Side-chain changes in a minibinder against a HEPN domain-containing protein

The target is a HEPN domain-containing protein from Burkholderiaceae. Its binding site brings together helices and loops that offer hydrophobic side chains, exposed backbone and some polar groups.

Target sequence: MFPLPLTKHLSDMLNAGFVRKTPFAANNAVQFRRNTASFLQAAKDDRHAPLVRYANAYEAVHALAVGFVYLYGLAPGGGDGHRVKVIGTLLDHLKPDLDLDDRSEIEYATRQRNQKIYESPAPPPSVKAVDDLIMSVSSVEALVKKRYAVWYALSVDKS

Starting design, an 84-residue minibinder: MSKKEQLEELEKLVDELEELLDKSDDEEADKKLEELMNKIFFIMFSLEQNGAEDNPEIKEILDKNIDRFVKLFERYQDRKERRQ

Backbone model:
């Protein structure tokens, strides 16, 4: 079910247990892209509180990263830190073209999400922080769309 | 398998997908359709990632069959939604 060989990085991730092999279905690949779009649309909806918008922007890039590894017949592995590793895998894959500021913004958001889950309440993110994250996630998606045009062509949404 | 052989296989599978969609509208056909769609996806993905777009003749054939597949994929999704 894997007509393309894994990159060295993806093989290393598989061997380390951060991702696992999973059966492929084209419908699932389309759904991960649609999930990314839905989360990003929700993040752009300024009727919602900044905290909710920021969380949705983070979930968009996470869904994109899960979809990316899924194109190679992989899914996130179990255990702590799998979100960080899967997102990191996508960002590493884009490395020559990915702006370091965009990478840093997404990595910061990953840490903020983890802290808010396990620590006392913190102030909500500013509107600027939300907009900056949305911009960085959109930049990552543009790079993915350019490299994986087939994947994006299949995500026909009649709405 | 060479890029030309992959394009020939792609066209054959897209033809089979179209034929099966035209002939059948039941759950047994859905399983076969999904298997075909997975094979087609992986061939198109393989061609894209291996630089098929660098050769204009190959790119033209690939783009034509991507357009065909996208339309057939949409037909399948629409009929599956109508059953629900």
């Amino acid at each position: 079910m894997f007509p393309l060989p894994l990159t060295k990085h993806l093989s290393d991730m598989l061997n380390a247990g951060f991702v696992r092999k999973t059966p492929f279905a084209a419908n699932n690949a389309v759904q991960f892209r649609r999930n990314t779009a839905s989360f990003l649309q929700a993040a752009k909806d300024d009727r919602h509180a900044p905290l909710v918008r920021y969380a949705n922007a983070y979930e968009a890039v996470h869904a994109l990263a899960v979809g990316f590894v899924y194109l190679y017949g992989l899914a996130p592995g179990g255990g702590d830190g799998h979100r960080v590793k899967v997102i990191g895998t996508l960002l590493d894959h884009l490395k020559p073209d990915l702006d370091l500021d965009d990478r840093s913004e997404i990595e910061y958001a990953t840490r903020q999400r983890n802290q808010k889950i396990y620590e006392s309440p913190a102030p909500p993110p500013s509107v600027k922080a939300v907009d900056d994250l949305i911009m960085s996630v959109s930049s990552v998606e543009a790079l993915v769309k350019k490299r994986y045009a087939v994947w994006y062509a299949l995500s026909v949404d009649k709405s | 398998m060479s890029k030309k052989e992959q394009l020939e296989e792609l066209e054959k599978l897209v033809d089979e997908l179209e034929e099966l969609l035209d002939k059948s509208d039941d759950e047994e056909a859905d399983k076969k359709l999904e298997e075909l769609m997975n094979k087609i996806f992986f061939i198109m993905f393989s061609l894209e990632q291996n630089g098929a777009e660098d050769n204009p003749e190959i790119k033209e054939i690939l783009d034509k069959n991507i357009d065909r597949f996208v339309k057939l994929f949409e037909r399948y999704q629409d009929r599956k939604e109508r059953r629900q």

The binder's second helix lies across target residues Phe24, Leu71 and Val150, while its third passes Asn27, Val30 and Leu154. All structures and binding effects described here are computed estimates that only experiments could confirm. Each variant is made from, and compared with, the best design so far, called the parent.

1. Phe45Tyr, Phe73Leu and Tyr76Gln together give a large predicted loss. In the parent, Phe45 sits among target residues Leu4, Leu71, Tyr72 and Tyr148, Phe73 rests on the target's Asn27, Val30 and Leu154, and Tyr76 grazes that same asparagine. A hydroxyl in the first patch or a missing ring at the second may be costly, but the variant cannot be placed reliably, leaving the cause open. The parent stays.

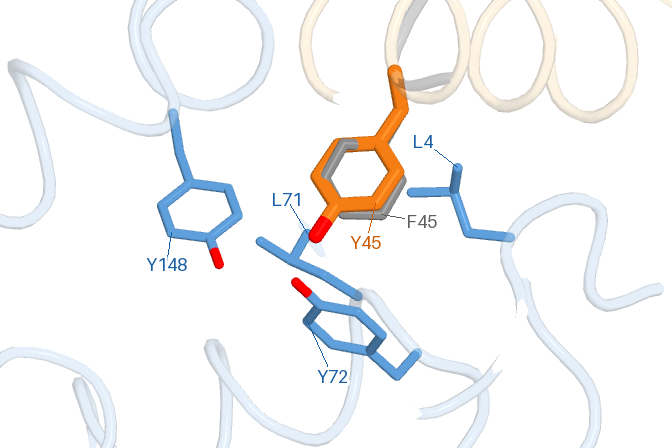
Phe45Tyr, overlaid on the parent's pose, with the old side chain gray, the new one orange, and target residues Leu4, Leu71, Tyr72 and Tyr148 blue. The close-ups each come from a single predicted structure, whose polar contacts are dashed; a bond that most other predictions lack is treated as absent in the text.

2. Phe42Ile, in the second helix, is predicted to bind more tightly. Isoleucine covers the target's Pro3 and Phe24, as phenylalanine did. Nearby, binder residues Asn38 and Phe41 pick up contacts with target Ala25 and Ala26, respectively, although binder Phe73 loses touch with target Asn27. The smaller side chain may let the helix settle closer. This variant becomes the parent.

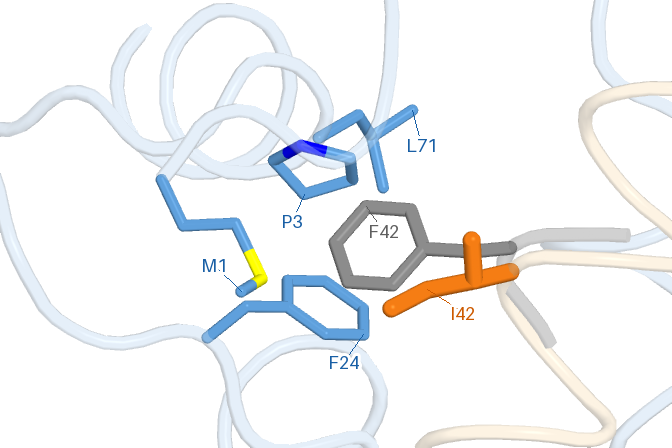
Phe42Ile beside target residues Met1, Pro3, Phe24 and Leu71.

3. The combination of Lys23Ala, Ile42Leu and Gln77Glu outperforms the parent in silico. Leu42 keeps the contacts with target Pro3 and Phe24 and adds Met1, which binder Ile43 now also reaches. In the third helix, Glu77 trades a hydrogen bond to target Asn27 for a salt bridge with target Arg34. Position 23, in the first helix, makes no lasting contact before or after. Either the wider packing or the charge pair could explain the gain, and all three changes are carried forward.

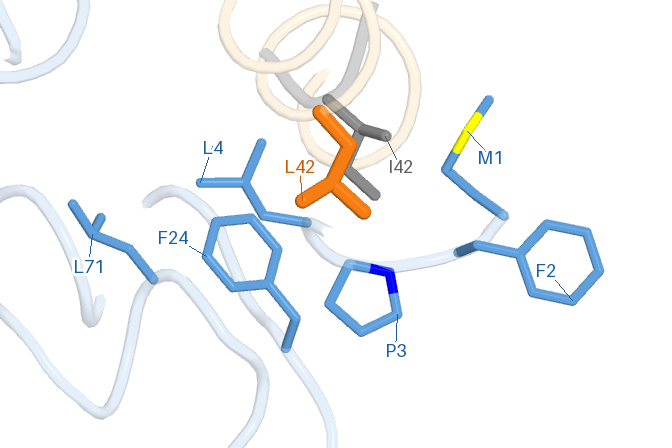
Ile42Leu with target residues Met1 through Leu4, Phe24 and Leu71.

4. Glu48Leu is computed to be strongly unfavorable. From the second helix, Glu48 lies against target Tyr148 and Val150 and hydrogen-bonds to the backbone of Ala149 and Val150. A leucine side chain cannot form such bonds, which may be why no dependable binding arrangement emerges. The change is dropped.

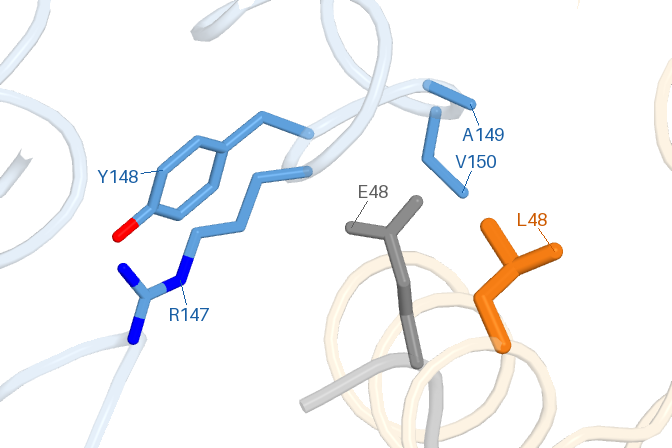
Glu48Leu near target residues Arg147, Tyr148, Ala149 and Val150.

5. Phe45Gln, Ser46Glu and Glu77Lys are expected to reduce affinity sharply. The variant's position on the target is uncertain, so the parent supplies the only clues. The changes remove a ring from target Leu4 and Leu71, put a charge where serine skimmed Leu4, and turn the partner of target Arg34 positive. Any of these could hurt, and none is kept.

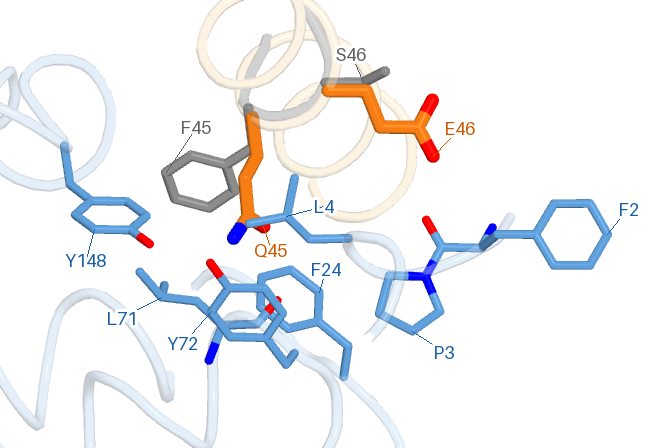
Phe45Gln and Ser46Glu, overlaid on the parent's pose, near target residues Leu4, Leu71, Tyr72 and Tyr148.

6. With Asn38Tyr, the design is predicted to bind far more weakly. Asn38, in the second helix, hydrogen-bonds to the target backbone at Phe24 and Ala26 and nestles against Ala25. The variant has no trustworthy bound model, but tyrosine is probably too bulky for so close an approach. The parent is retained.

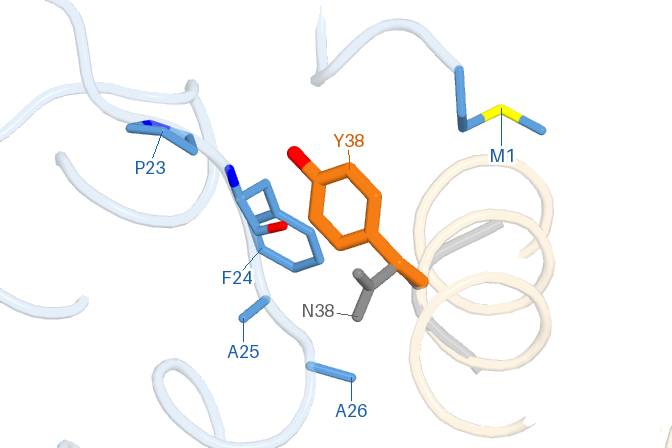
Asn38Tyr, overlaid on the parent's pose, beside target residues Phe24, Ala25 and Ala26.

7. Pairing Lys39Arg with Phe73Leu brings a large predicted loss. Binder position 39 only brushes target Met1 with either side chain. Phe73, however, spans target Asn27, Val30 and Leu154 in this parent, whereas leucine scarcely reaches Leu154. The lost ring is the likelier cause, though the pairing does not isolate it. Both changes are discarded.

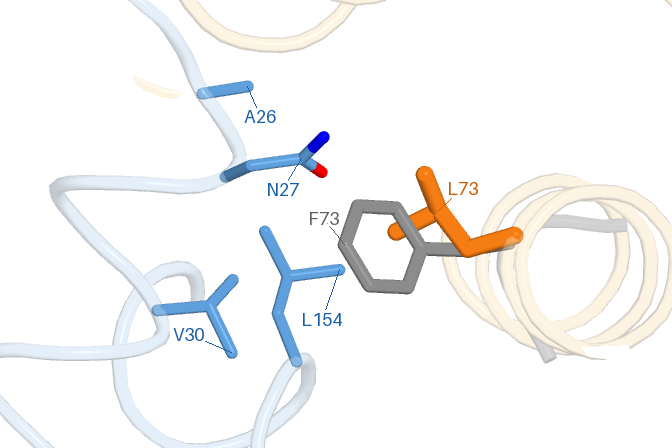
Phe73Leu with target residues Ala26, Asn27, Val30 and Leu154.

8. Phe73Gln on its own underperforms badly in silico. Glutamine leaves the ring's patch and hydrogen-bonds to the backbone and side chain of target Ser155. Meanwhile, binder Asn38 loses its bond to target Phe24, and binder Glu77 its salt bridge with target Arg34. The new hydrogen bonds apparently cannot repay the lost packing and the disturbance elsewhere, so the parent stands.

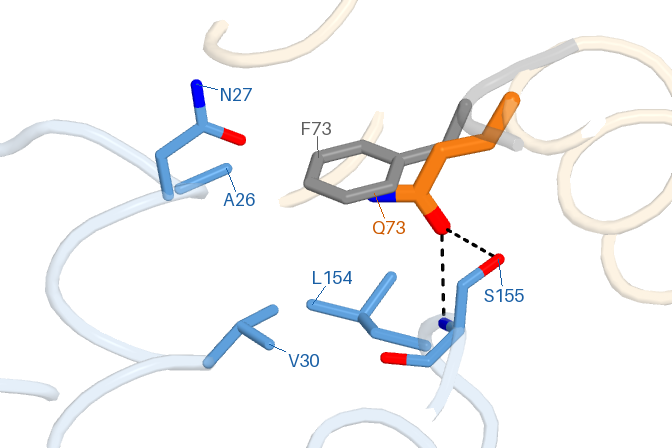
Phe73Gln among target residues Asn27, Val30, Leu154 and Ser155.

9. Asn38Leu is expected to reduce affinity greatly. Leucine is close to asparagine in size, but its side chain cannot bond to the target backbone at Phe24 and Ala26, and the variant finds no convincing placement. This suggests that polarity matters here, beyond any limit on bulk. Asparagine stays.

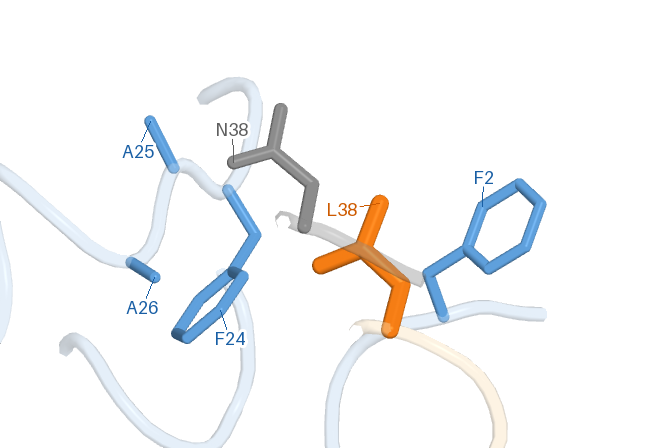
Asn38Leu next to target residues Phe2, Phe24, Ala25 and Ala26.

10. Glu34Asp, Asn38Arg and Glu81Pro are together computed to be highly unfavorable. Arg38 leans on target Phe24 without asparagine's backbone bonds, and Asp34 gives up a faint contact with target Asn27. Binder position 81 has no stable contact in either form, though proline could disturb the third helix. The lost bonds fit the earlier results at position 38, but the other changes may contribute. The variant is set aside.

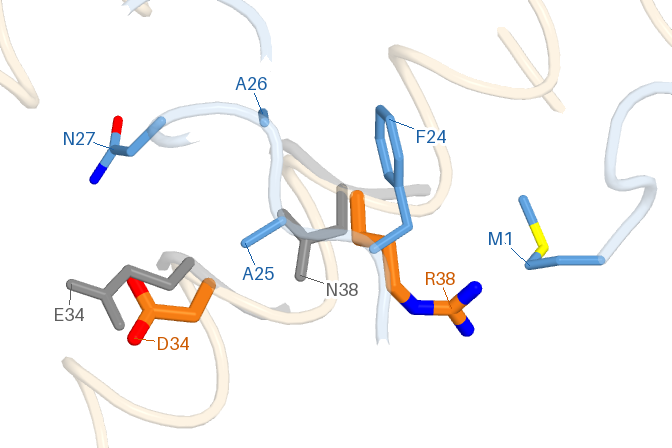
Asn38Arg and Glu34Asp with target residues Met1 and Phe24 through Asn27.

11. Glu53Ala with Phe73Tyr yields a predicted gain. Tyr73 keeps a ring against target Val30 and hydrogen-bonds to target Asn27, though it no longer rests on Leu154. Binder Tyr76 also gains a bond to Asn27. Position 53, in a binder loop, holds no persistent contact before or after. A ring with a polar tip plausibly suits this partly polar patch, although its effect cannot be separated from that of Ala53. The variant becomes the parent.

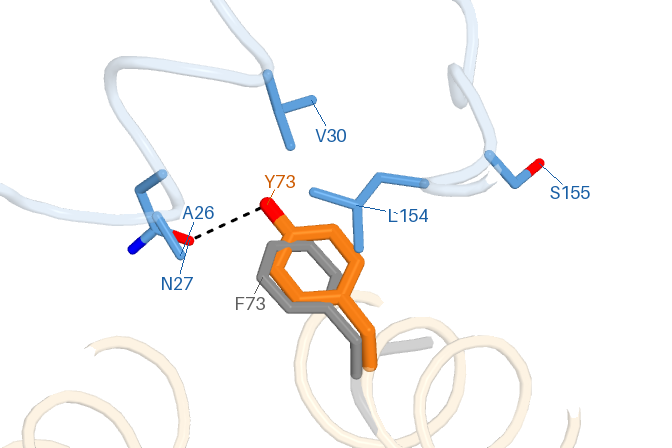
Phe73Tyr beside target residues Asn27, Val30, Leu154 and Ser155.

12. A variant carrying Phe41Val, Glu48Trp and Gln49Met is predicted to bind much more weakly. In the parent, Phe41 fits among target Phe24, Leu71, Val150, Trp151 and Leu154. Binder Glu48 bonds to the target backbone at Ala149 and Val150, and binder Gln49 does so at Arg147. Shrinking the central hydrophobic residue while replacing both polar groups probably removes too much, but no reliable complex is available to show which matters most. The parent is kept.

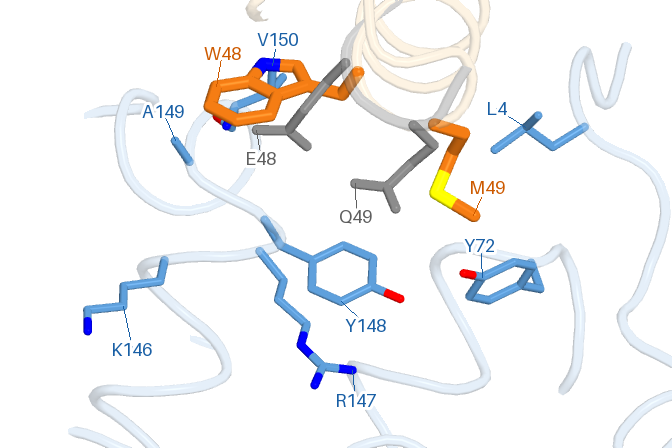
Glu48Trp and Gln49Met, overlaid on the parent's pose, near target residues Leu4 and Arg147 through Val150.

13. Asn38Asp leaves predicted binding about the same. Aspartate retains the contact with target Ala25 and the backbone bond to Ala26, while letting go of Phe24. Taken with the tyrosine, leucine and arginine variants, this suggests that the position needs a short side chain able to accept a hydrogen bond. With no clear gain, Asn38 remains.

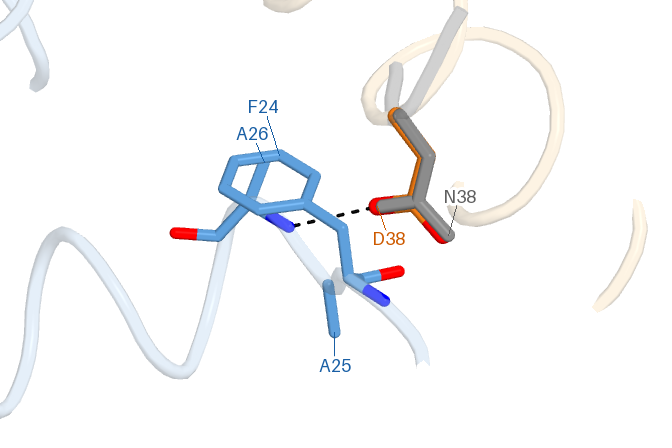
Asn38Asp alongside target residues Phe24, Ala25 and Ala26.

14. Glu48Gln and Tyr76Phe produce a large predicted loss. Gln48 preserves the backbone bonds to target Ala149 and Val150, whereas Phe76 loses both the bond and the packing that tyrosine had with target Asn27. The missing hydroxyl may be responsible, or neutral glutamine may bond less strongly than glutamate. The contacts do not settle this, and neither change is adopted.

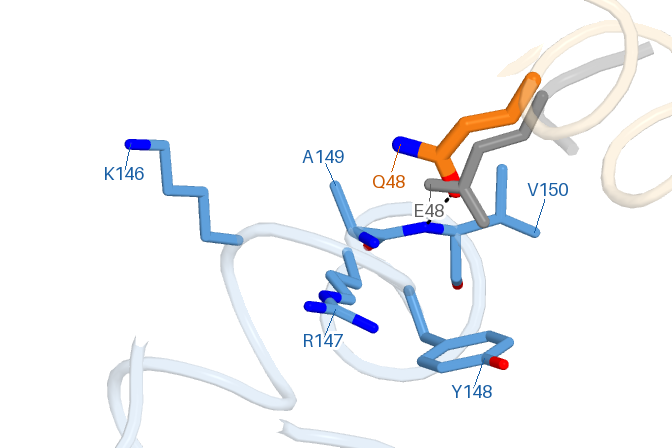
Glu48Gln with target residues Lys146 through Val150.

15. Combined, Leu42Phe, Val70Gly and Tyr73Val underperform by a wide margin in silico. Phe42 merely grazes target Met1 and Phe2, where leucine sat against Met1, Pro3 and Phe24. Gly70 gives up the packing on target Ala153 and may loosen the third helix. Val73 touches target Asn27 but lacks the hydrogen bond and the Val30 contact. Contacts shift elsewhere too, so the loss may have several sources. The parent is unchanged.

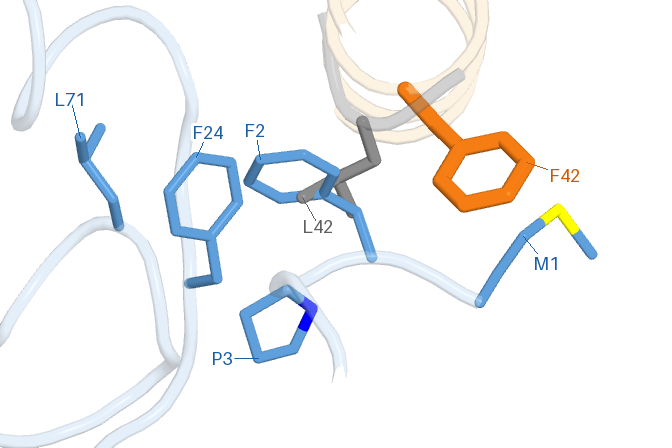
Leu42Phe near target residues Met1, Phe2, Pro3, Phe24 and Leu71.

The best design overall is variant 11, which is predicted to bind far more tightly than the starting design. It carries Lys23Ala, Phe42Leu, Glu53Ala, Phe73Tyr and Gln77Glu, and its interface is modelled with confidence.

Final sequence: MSKKEQLEELEKLVDELEELLDASDDEEADKKLEELMNKIFLIMFSLEQNGAADNPEIKEILDKNIDRFVKLYERYEDRKERRQ

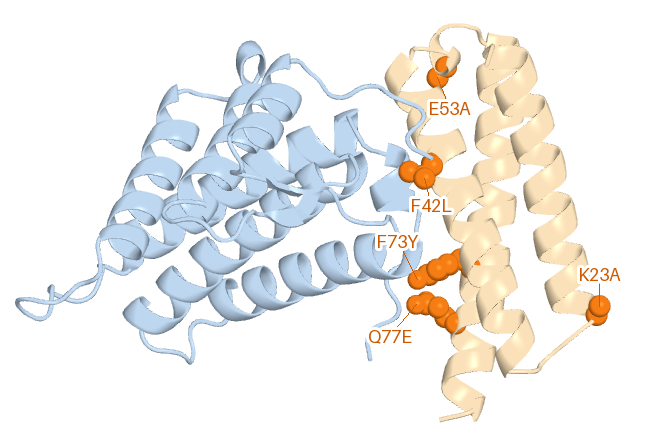
The whole final complex, with the target pale blue, the binder pale orange and the side chains that differ from the start as orange spheres.

Against this target, the predictions favor a binder helix with a hydrophobic center and polar anchors on either side. At the center, binder Phe41 and Phe45 cover the surface around target Leu71, although both were replaced only alongside other changes. Binder position 42 does better with an aliphatic side chain, leucine or isoleucine, than with phenylalanine. The anchors hold exposed target backbone: asparagine or aspartate at binder position 38 meets target Ala26, while binder Glu48 and Gln49 meet the target stretch from Arg147 to Val150.

On the binder's third helix, the predictions favor an aromatic ring at position 73. The best design has tyrosines at 73 and 76 bonding to target Asn27, and glutamate at 77 pairing with target Arg34 despite the like charge of nearby target Asp157. The computed losses argue against bulky or hydrophobic replacements at binder positions 38 and 48, against giving up the ring at 73 and, less directly, against smaller or more polar residues in the hydrophobic center.